# Designing a minibinder for a glucose transporter IIA subunit

The target is subunit IIA of a Clostridium PTS glucose transporter, part of a phosphate relay that drives sugar uptake. The site combines hydrophobic side chains from strands, loops and short helices with histidines and charged residues.

Target sequence: MFNIKEIINKILNKSDDVNKTKYTLPVREYGKKQLPIYSPLKGKILELSKVSDQTFSTGCMGDGIAIIPDEGKLFSPVRGKILSIFPTKHAICIQSEDGMEILIHIGIDTVMLKGNGFKTLVNSGDSVEVGTPLLEFDLNLVSNSGYETTTLVIITNSSEYSGIINSKEENMDVSTLLLTILE

Starting binder, 69 residues: EEETEEERRRRRRRERRRRIRRNFRIAAFLLMEIAMMESQGDDGNEELYKEFIKLLEEGIKELKELLKE

Co-folded model of the target and the binder:
């Protein structure tokens, strides 16, 4: 039973570092509308900066996170609409109801599989909910073909938002909170 | 609250601009994937090029509509 005003004051006054800043700003959760993104996979989180492919790890495609999947079943991270599915079926683009544009890229260099091991369960233009099955993929085929299964969840229009908060959990179940986008 | 015709026109233009940017972002990523395949000696990417062309045509169509307004 904590007084919220006391907590706020404590945060502001705890900024006692020698005049250098009031680092109580800017906190991602600072009064912004919060847009959740739920895990599309069961697996382990990997920070985007640690992904082996520099196209993704440098953030040039947008902010996001990676997941090393435990299972080859992909589910929608948001309520929204399927924008496109690549002909090779390893990448899918989704727009959330709130306008977030999400790229899910299964594996690294997996375009080289030319769709082998991937089965789509939805079509472009379909409406989806959180947890709608999108795609099945063969983890063993991907690995045995010499490709990492690390799957990328990228907000391609992340520059339109003020911040991103990653889940503090290291392991995800399907549809648990993965990211919070700050409007 | 009732949207005026001017406000409706402005909203439609903003939404069109967003669709244009989205289309070209997806197209750019697809082309990058094609380029990676080709750099590794894999050609015959006709289906990927067809999807790339489709995305470009959709984006150009939207851009032409924007210019009419």
């Amino acid at each position: 039973m904590f007084n919220i005003k006391e907590i706020i004051n404590k945060i502001l006054n705890k900024s006692d570092d020698v005049n250098k800043t009031k680092y109580t700003l800017p906190v991602r959760e600072y009064g912004k509308k919060q847009l959740p993104i739920y895990s599309p996979l069961k697996g382990k989180i990997l920070e985007l900066s640690k992904v082996s492919d520099q196209t993704f790890s440098t953030g040039c495609m947008g902010d996001g996170i990676a997941i090393i999947p435990d299972e080859g079943k992909l589910f929608s991270p948001v309520r929204g609409k399927i924008l496109s599915i690549f002909p090779t079926k390893h990448a899918i683009c989704i727009q959330s109801e709130d306008g977030m544009e999400i790229l899910i890229h299964i594996g690294i260099d997996t375009v080289m599989l030319k769709g082998n091991g991937f089965k789509t369960l939805v079509n472009s233009g379909d409406s989806v909910e959180v947890g709608t099955p999108l795609l099945e993929f063969d983890l063993n085929l991907v690995s045995n073909s010499g490709y990492e299964t690390t799957t990328l969840v990228i907000i391609t229009n992340s520059s339109e938002y003020s911040g991103i908060i990653n889940s503090k959990e290291e392991n995800m179940d399907v549809s648990t909170l993965l990211l919070t986008i700050l409007e | 609250e009732e949207e005026t015709e001017e406000e409706r026109r402005r909203r439609r233009r903003r939404e069109r601009r967003r669709r244009i940017r989205r289309n070209f972002r997806i197209a750019a990523f697809l082309l990058m994937e094609i380029a990676m395949m080709e750099s590794q000696g894999d050609d015959g990417n006709e289906e990927l090029y067809k999807e790339f062309i489709k995305l470009l045509e959709e984006g150009i169509k939207e851009l032409k509509e924007l210019l009419k307004e």

All structures and binding effects described here are computed, and none has been measured. Each mutant is compared with the parent sequence, the best design up to that point.

## Along the binder's first helix

Problem: Binder Arg18 only grazes target Glu101. What does Arg18Lys do?

Solution: The predicted effect is neutral, and the parent sequence stays. Lys18 brushes target Glu101 and Glu160, while binder Arg21 loses its salt bridge to Glu160. Either positive side chain probably serves at so peripheral a position.

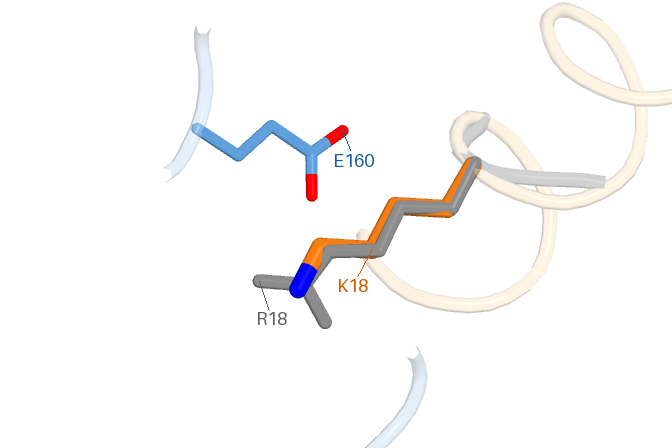
Arg18Lys near target Glu160, with the old binder laid onto the new pose, the old side chain gray, the new one orange and the target's residues blue. Dashes in these pictures mark polar contacts in a single prediction; the discussion ignores those that don't recur across predictions.

Problem: Binder Leu30 rests against target Phe86. How does the bulkier Leu30Trp fare?

Solution: It is predicted to be harmless but no improvement, and is not kept. Trp30 reaches target Ser84, Phe86 and Pro87, while binder Ile26 leaves target Cys93 and other contacts shift. Gains and losses may cancel.

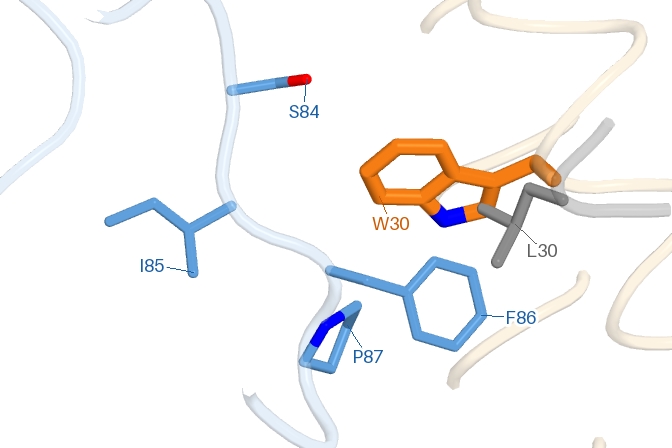
Leu30Trp beside target Ser84, Ile85, Phe86 and Pro87.

Problem: Binder Leu30 touches target Phe86, binder Met37 meets target Val111, Met112 and Lys114, and binder Glu51 lies on target Pro87. What follows from Leu30Ile, Met37Phe and Glu51Gly together?

Solution: The predicted effect is strongly negative. Ile30 and Phe37 keep the same partners, but Gly51 has no stable contact. Glycine may also weaken the second helix, though no single mutation can be blamed.

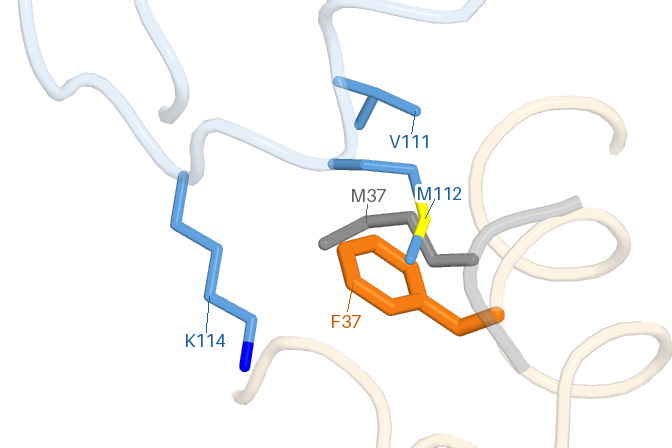
Met37Phe with target Val111, Met112 and Lys114, the old binder overlaid on the new pose.

Problem: Binder Phe29 sits among target Phe56, Met61, Phe86, Leu103 and His105. What happens with Phe29His?

Solution: This mutation is predicted to be harmful. His29 retains all those neighbors except His105. A more polar ring probably pays a price for leaving water to enter this mostly hydrophobic patch.

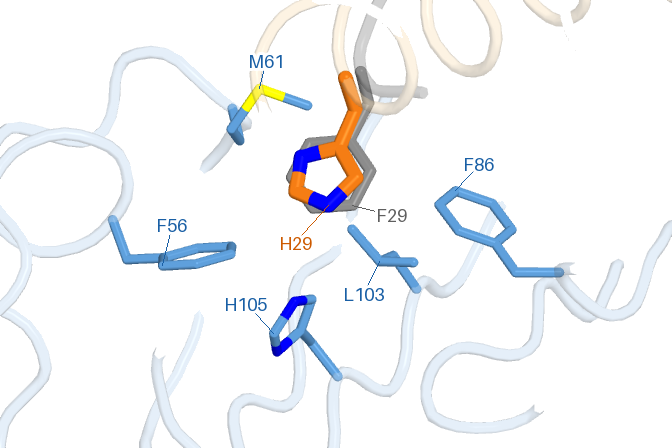
Phe29His among target Phe56, Met61, Phe86, Leu103 and His105.

Problem: Binder Ile26 contacts target Cys93, binder Phe29 occupies that same patch, and binder Glu47 skims target Pro87. How does a mutant with Ile26Thr, Phe29Ser and Glu47Tyr compare?

Solution: The combination is predicted to be very harmful. Thr26 only brushes target Ser84 and Phe86, and Ser29 scarcely reaches target Met61 and Phe86, although Tyr47 lies against target Pro87 and Thr88. Making two neighboring hydrophobic residues small and polar is a plausible cause.

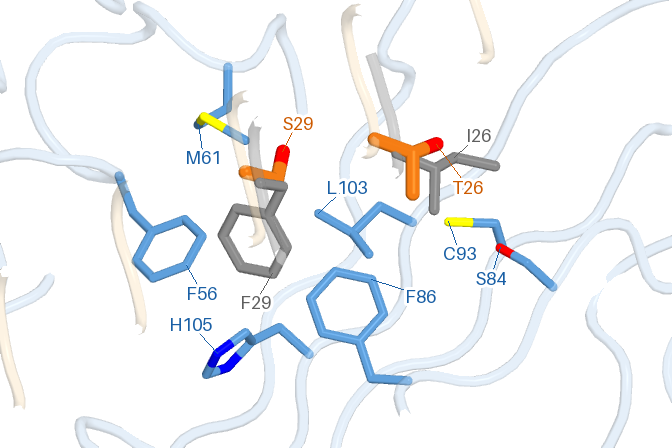
Phe29Ser and Ile26Thr with target residues including Met61, Ser84, Phe86 and Cys93.

## The edges of the site

Problem: Binder Arg22 leans on target Leu83 and Glu101. What is the effect of Arg22Met?

Solution: The predicted effect is positive, and this mutant becomes the parent sequence. Met22 keeps both partners and adds target Cys93, Ile94 and Gln95. Binder Ile26 gains target Phe86, and binder Glu51 hydrogen-bonds to target Ser84. The arginine formed no salt bridge here, so a flexible, uncharged chain likely suits these strands better.

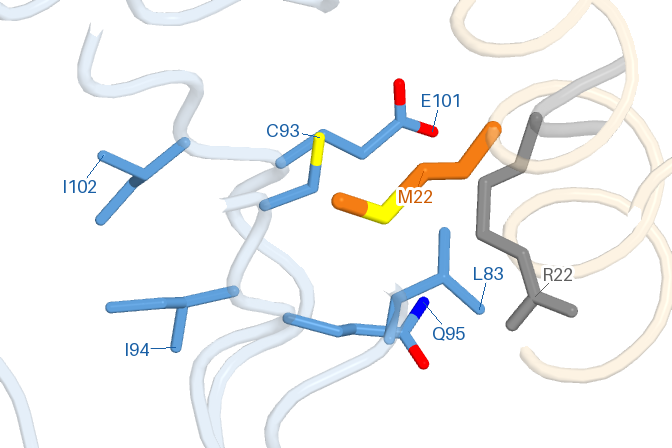
Arg22Met against target Leu83, Cys93, Ile94, Gln95 and Glu101.

Problem: Binder Met36 touches target Asp109 and Met112. On the binder's second helix, Glu46 has no lasting target contact and Leu55 grazes target Leu83 and Ser84. What do Met36Ile, Glu46Asp and Leu55Phe do together?

Solution: They are predicted to be helpful, and all three join Met22 in the parent sequence. Ile36 meets target Val111 and Met112, Asp46 remains out of contact, and Phe55 settles on target Ser84. Binder Met22 loses target Cys93 and Gln95 as contacts rearrange. Closer packing at 36 or 55 could explain the gain, but this mutant cannot separate them.

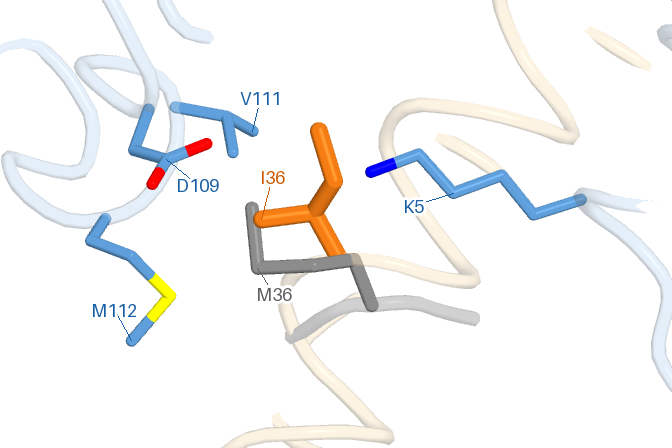
Met36Ile with target Lys5, Asp109, Val111 and Met112.

## The middle of the interface

Problem: Binder Leu30 still lies against target Phe86. How does Leu30Gln, similar in size but polar, fare?

Solution: A large negative effect is predicted. Gln30 also touches Phe86, so the contacts alone do not explain it. Since tryptophan was tolerated earlier, the likely cost is burying an amide without a hydrogen-bond partner.

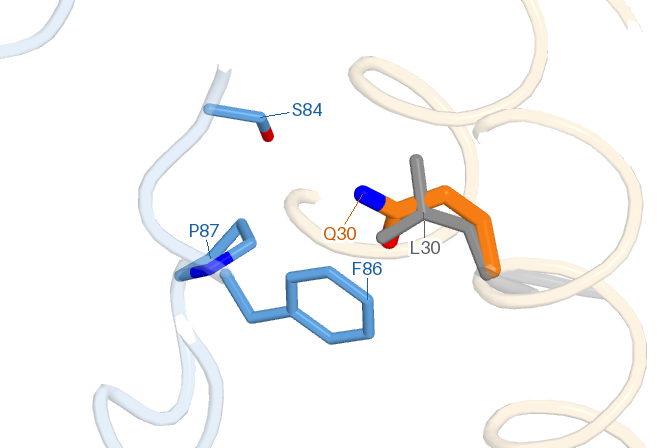
Leu30Gln beside target Ser84, Phe86 and Pro87.

Problem: Binder Glu33 hydrogen-bonds to target His90 and His105 and rests against target Phe86, His90 and Val111. Binder Glu47 and Phe55 touch target Pro87 and Ser84, respectively. What comes of Glu33Asp, Glu47Ile and Phe55Trp?

Solution: The set is predicted to be harmful. Asp33 keeps both hydrogen bonds but packs only against Val111. Ile47 stays on Pro87, Trp55 adds target Leu83, and binder Glu51 loses its hydrogen bond to target Ser84. The shorter acid may fit less snugly, or the larger ring may disturb Glu51.

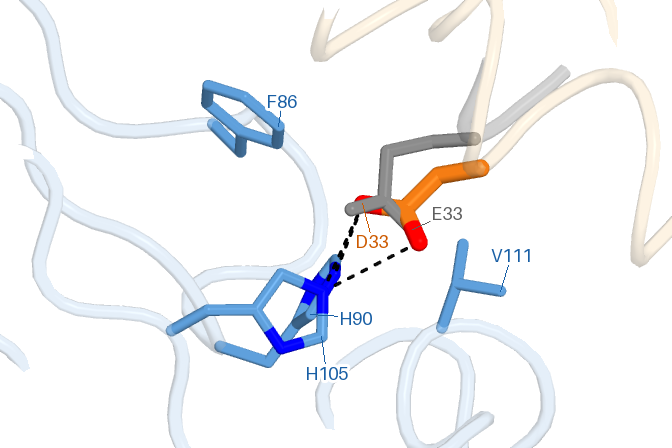
Glu33Asp with target Phe86, His90, His105 and Val111.

Problem: Binder Arg25 forms salt bridges with target Glu101 and Glu160 and lies along target Thr156 and Asn157. Binder Leu30 and Glu47 touch target Phe86 and Pro87, respectively. What happens with Arg25Met, Leu30Ala and Glu47Ala?

Solution: Their predicted effect is strongly negative. Met25 contacts target Leu12 instead, and the salt bridges are gone. Both alanines keep their partners but offer less surface. Lost charge pairing and thinner packing may both contribute.

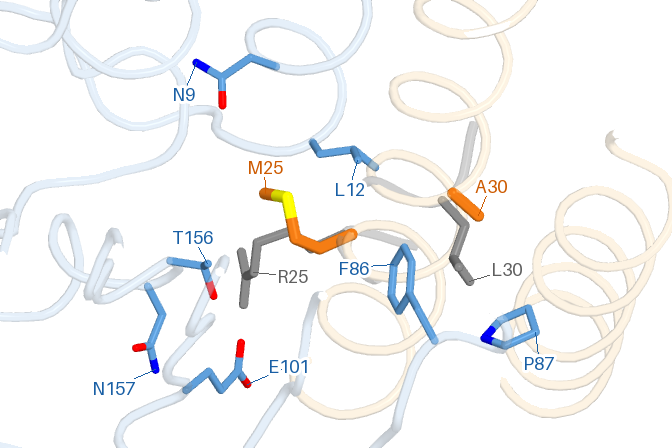
Arg25Met and Leu30Ala with target residues including Leu12, Phe86, Glu101, Thr156 and Asn157.

## The binder's second helix

Problem: Binder Phe55 rests on target Ser84. What does the reversion Phe55Leu do while binder Ile36 and Asp46 remain?

Solution: It is predicted to be very harmful. Leu55 makes no consistent target contact, and binder Ile36 loses target Met112, among other shifts. This isolates Phe55 as important in the parent sequence, perhaps because its ring spans a gap that leucine cannot.

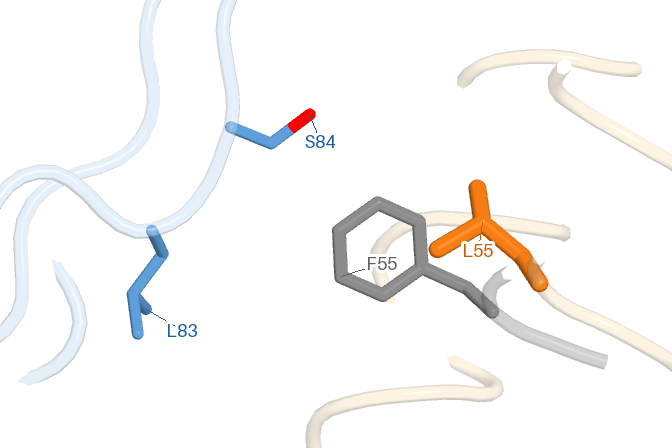
Phe55Leu near target Leu83 and Ser84.

Problem: Binder Leu48 sits against target Pro87 and Thr88. How does Leu48Gln compare?

Solution: The predicted effect is again strongly negative. The mutant cannot be placed reliably on the target, so its contacts are unknown. Leucine may both cover this target loop and help hold the binder's helices together, jobs that a polar amide would do poorly.

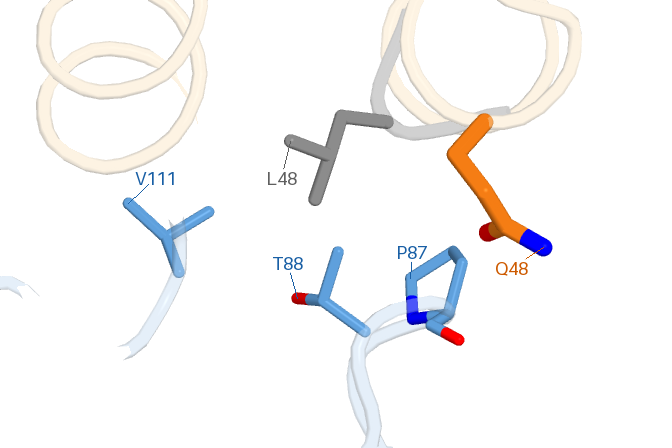
Leu48Gln laid onto the earlier design's pose, with target Pro87, Thr88 and Val111.

## Around target Phe86 and its flanks

Problem: Binder Phe29 now contacts target Met61, Phe86, Leu103 and Thr156. What happens when Phe29Ala removes the ring?

Solution: The mutation is predicted to be harmless, though the parent sequence keeps phenylalanine. Ala29 touches only Phe86, so the contacts do not account for this tolerance. Alongside the histidine result, from an earlier parent sequence, it suggests that being nonpolar matters more here than being large.

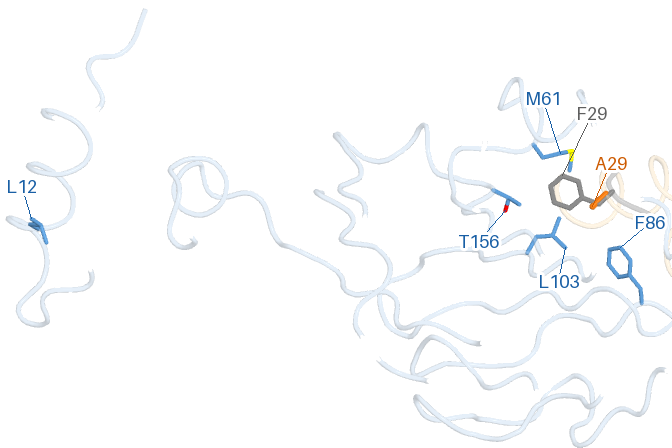
Phe29Ala with target Leu12, Met61, Phe86, Leu103 and Thr156.

Problem: Binder Leu30 and Met32 touch target Phe86 and Met61, respectively, while binder Glu51 hydrogen-bonds to target Ser84 and lies on target Pro87. What do Leu30Ser, Met32Ser and Glu51Thr do?

Solution: Together they have a negative predicted effect. Ser30 and Thr51 contact Phe86, Ser32 turns to target Lys5, and the Ser84 bond disappears. Binder Arg25 gains hydrogen bonds to target Asn13 and the Thr156 backbone, which may partly offset the loss of hydrophobic cover.

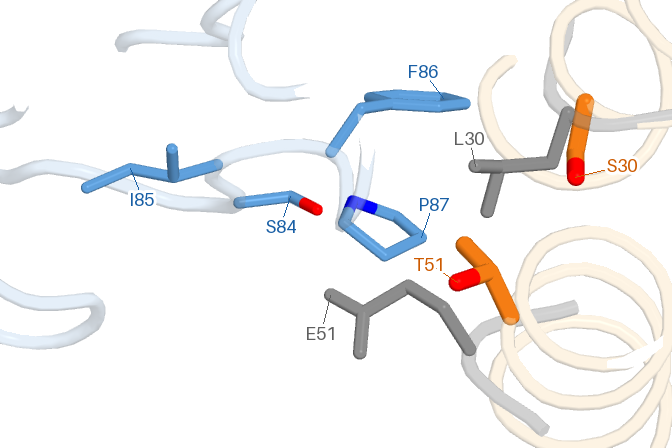
Glu51Thr and Leu30Ser beside target Ser84, Ile85, Phe86 and Pro87.

Problem: Binder Ile26 meets target Leu83 and Cys93, binder Ile36 meets target Val111 and Met112, and binder Glu51 engages target Ser84 and Pro87. What follows from Ile26Glu, Ile36Met and Glu51Ser?

Solution: This mutant is predicted to be very harmful. Glu26 keeps Cys93 and hydrogen-bonds to Ser84 but leaves Leu83. Met36 trades Val111 for target Asp109, and Ser51 retains only Pro87. Placing a charge on the hydrophobic strands may be costly, though the mutations are not tested separately.

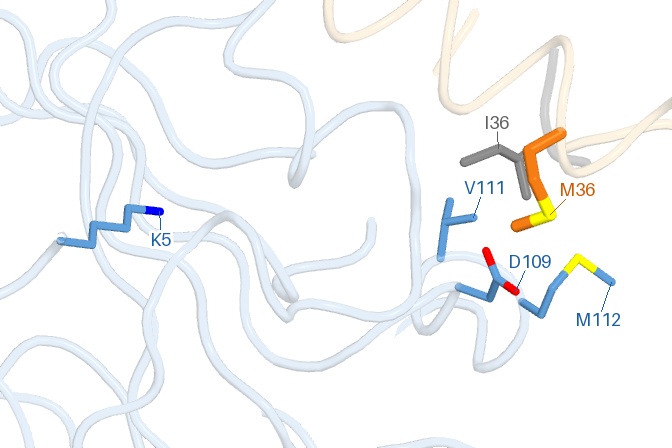
Ile36Met with target Lys5, Asp109, Val111 and Met112.

## The interface as a whole

The best design carries Arg22Met, Met36Ile, Glu46Asp and Leu55Phe. Relative to the start, their predicted effect is strongly positive, and the interface is modelled with confidence.

Final sequence: EEETEEERRRRRRRERRRRIRMNFRIAAFLLMEIAIMESQGDDGNDELYKEFIKFLEEGIKELKELLKE

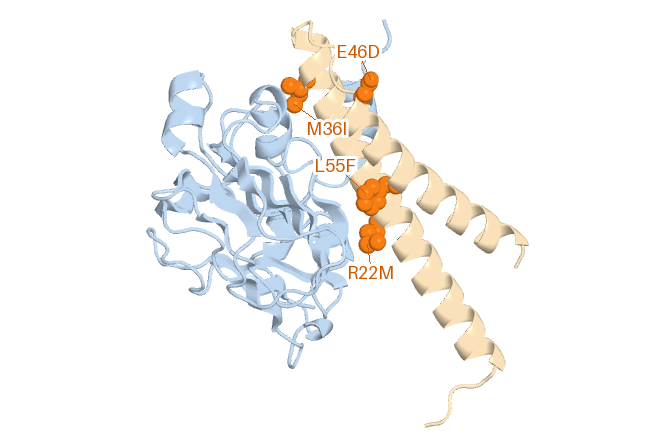
The final complex, with the target pale blue, the binder pale orange and side chains that differ from the start as orange spheres.

The predictions favor a binder that lays hydrophobic side chains from both helices over the target's strands and its Phe86 loop. Single mutations give the clearest support to binder Met22 by target Leu83, a large hydrophobic residue at 30 on target Phe86, binder Leu48 on target Pro87 and Thr88, and binder Phe55 on target Ser84. Binder position 29 accepts either phenylalanine or alanine.

Combined mutations suggest, less firmly, keeping binder Ile26 hydrophobic and preserving polar residues that have specific partners: binder Arg25 with target Glu101 and Glu160, binder Glu33 with target His90 and His105, and binder Glu51 with target Ser84. Above all, the predictions favor keeping polar side chains out of binder positions 29, 30 and 48, even when they resemble the original in size.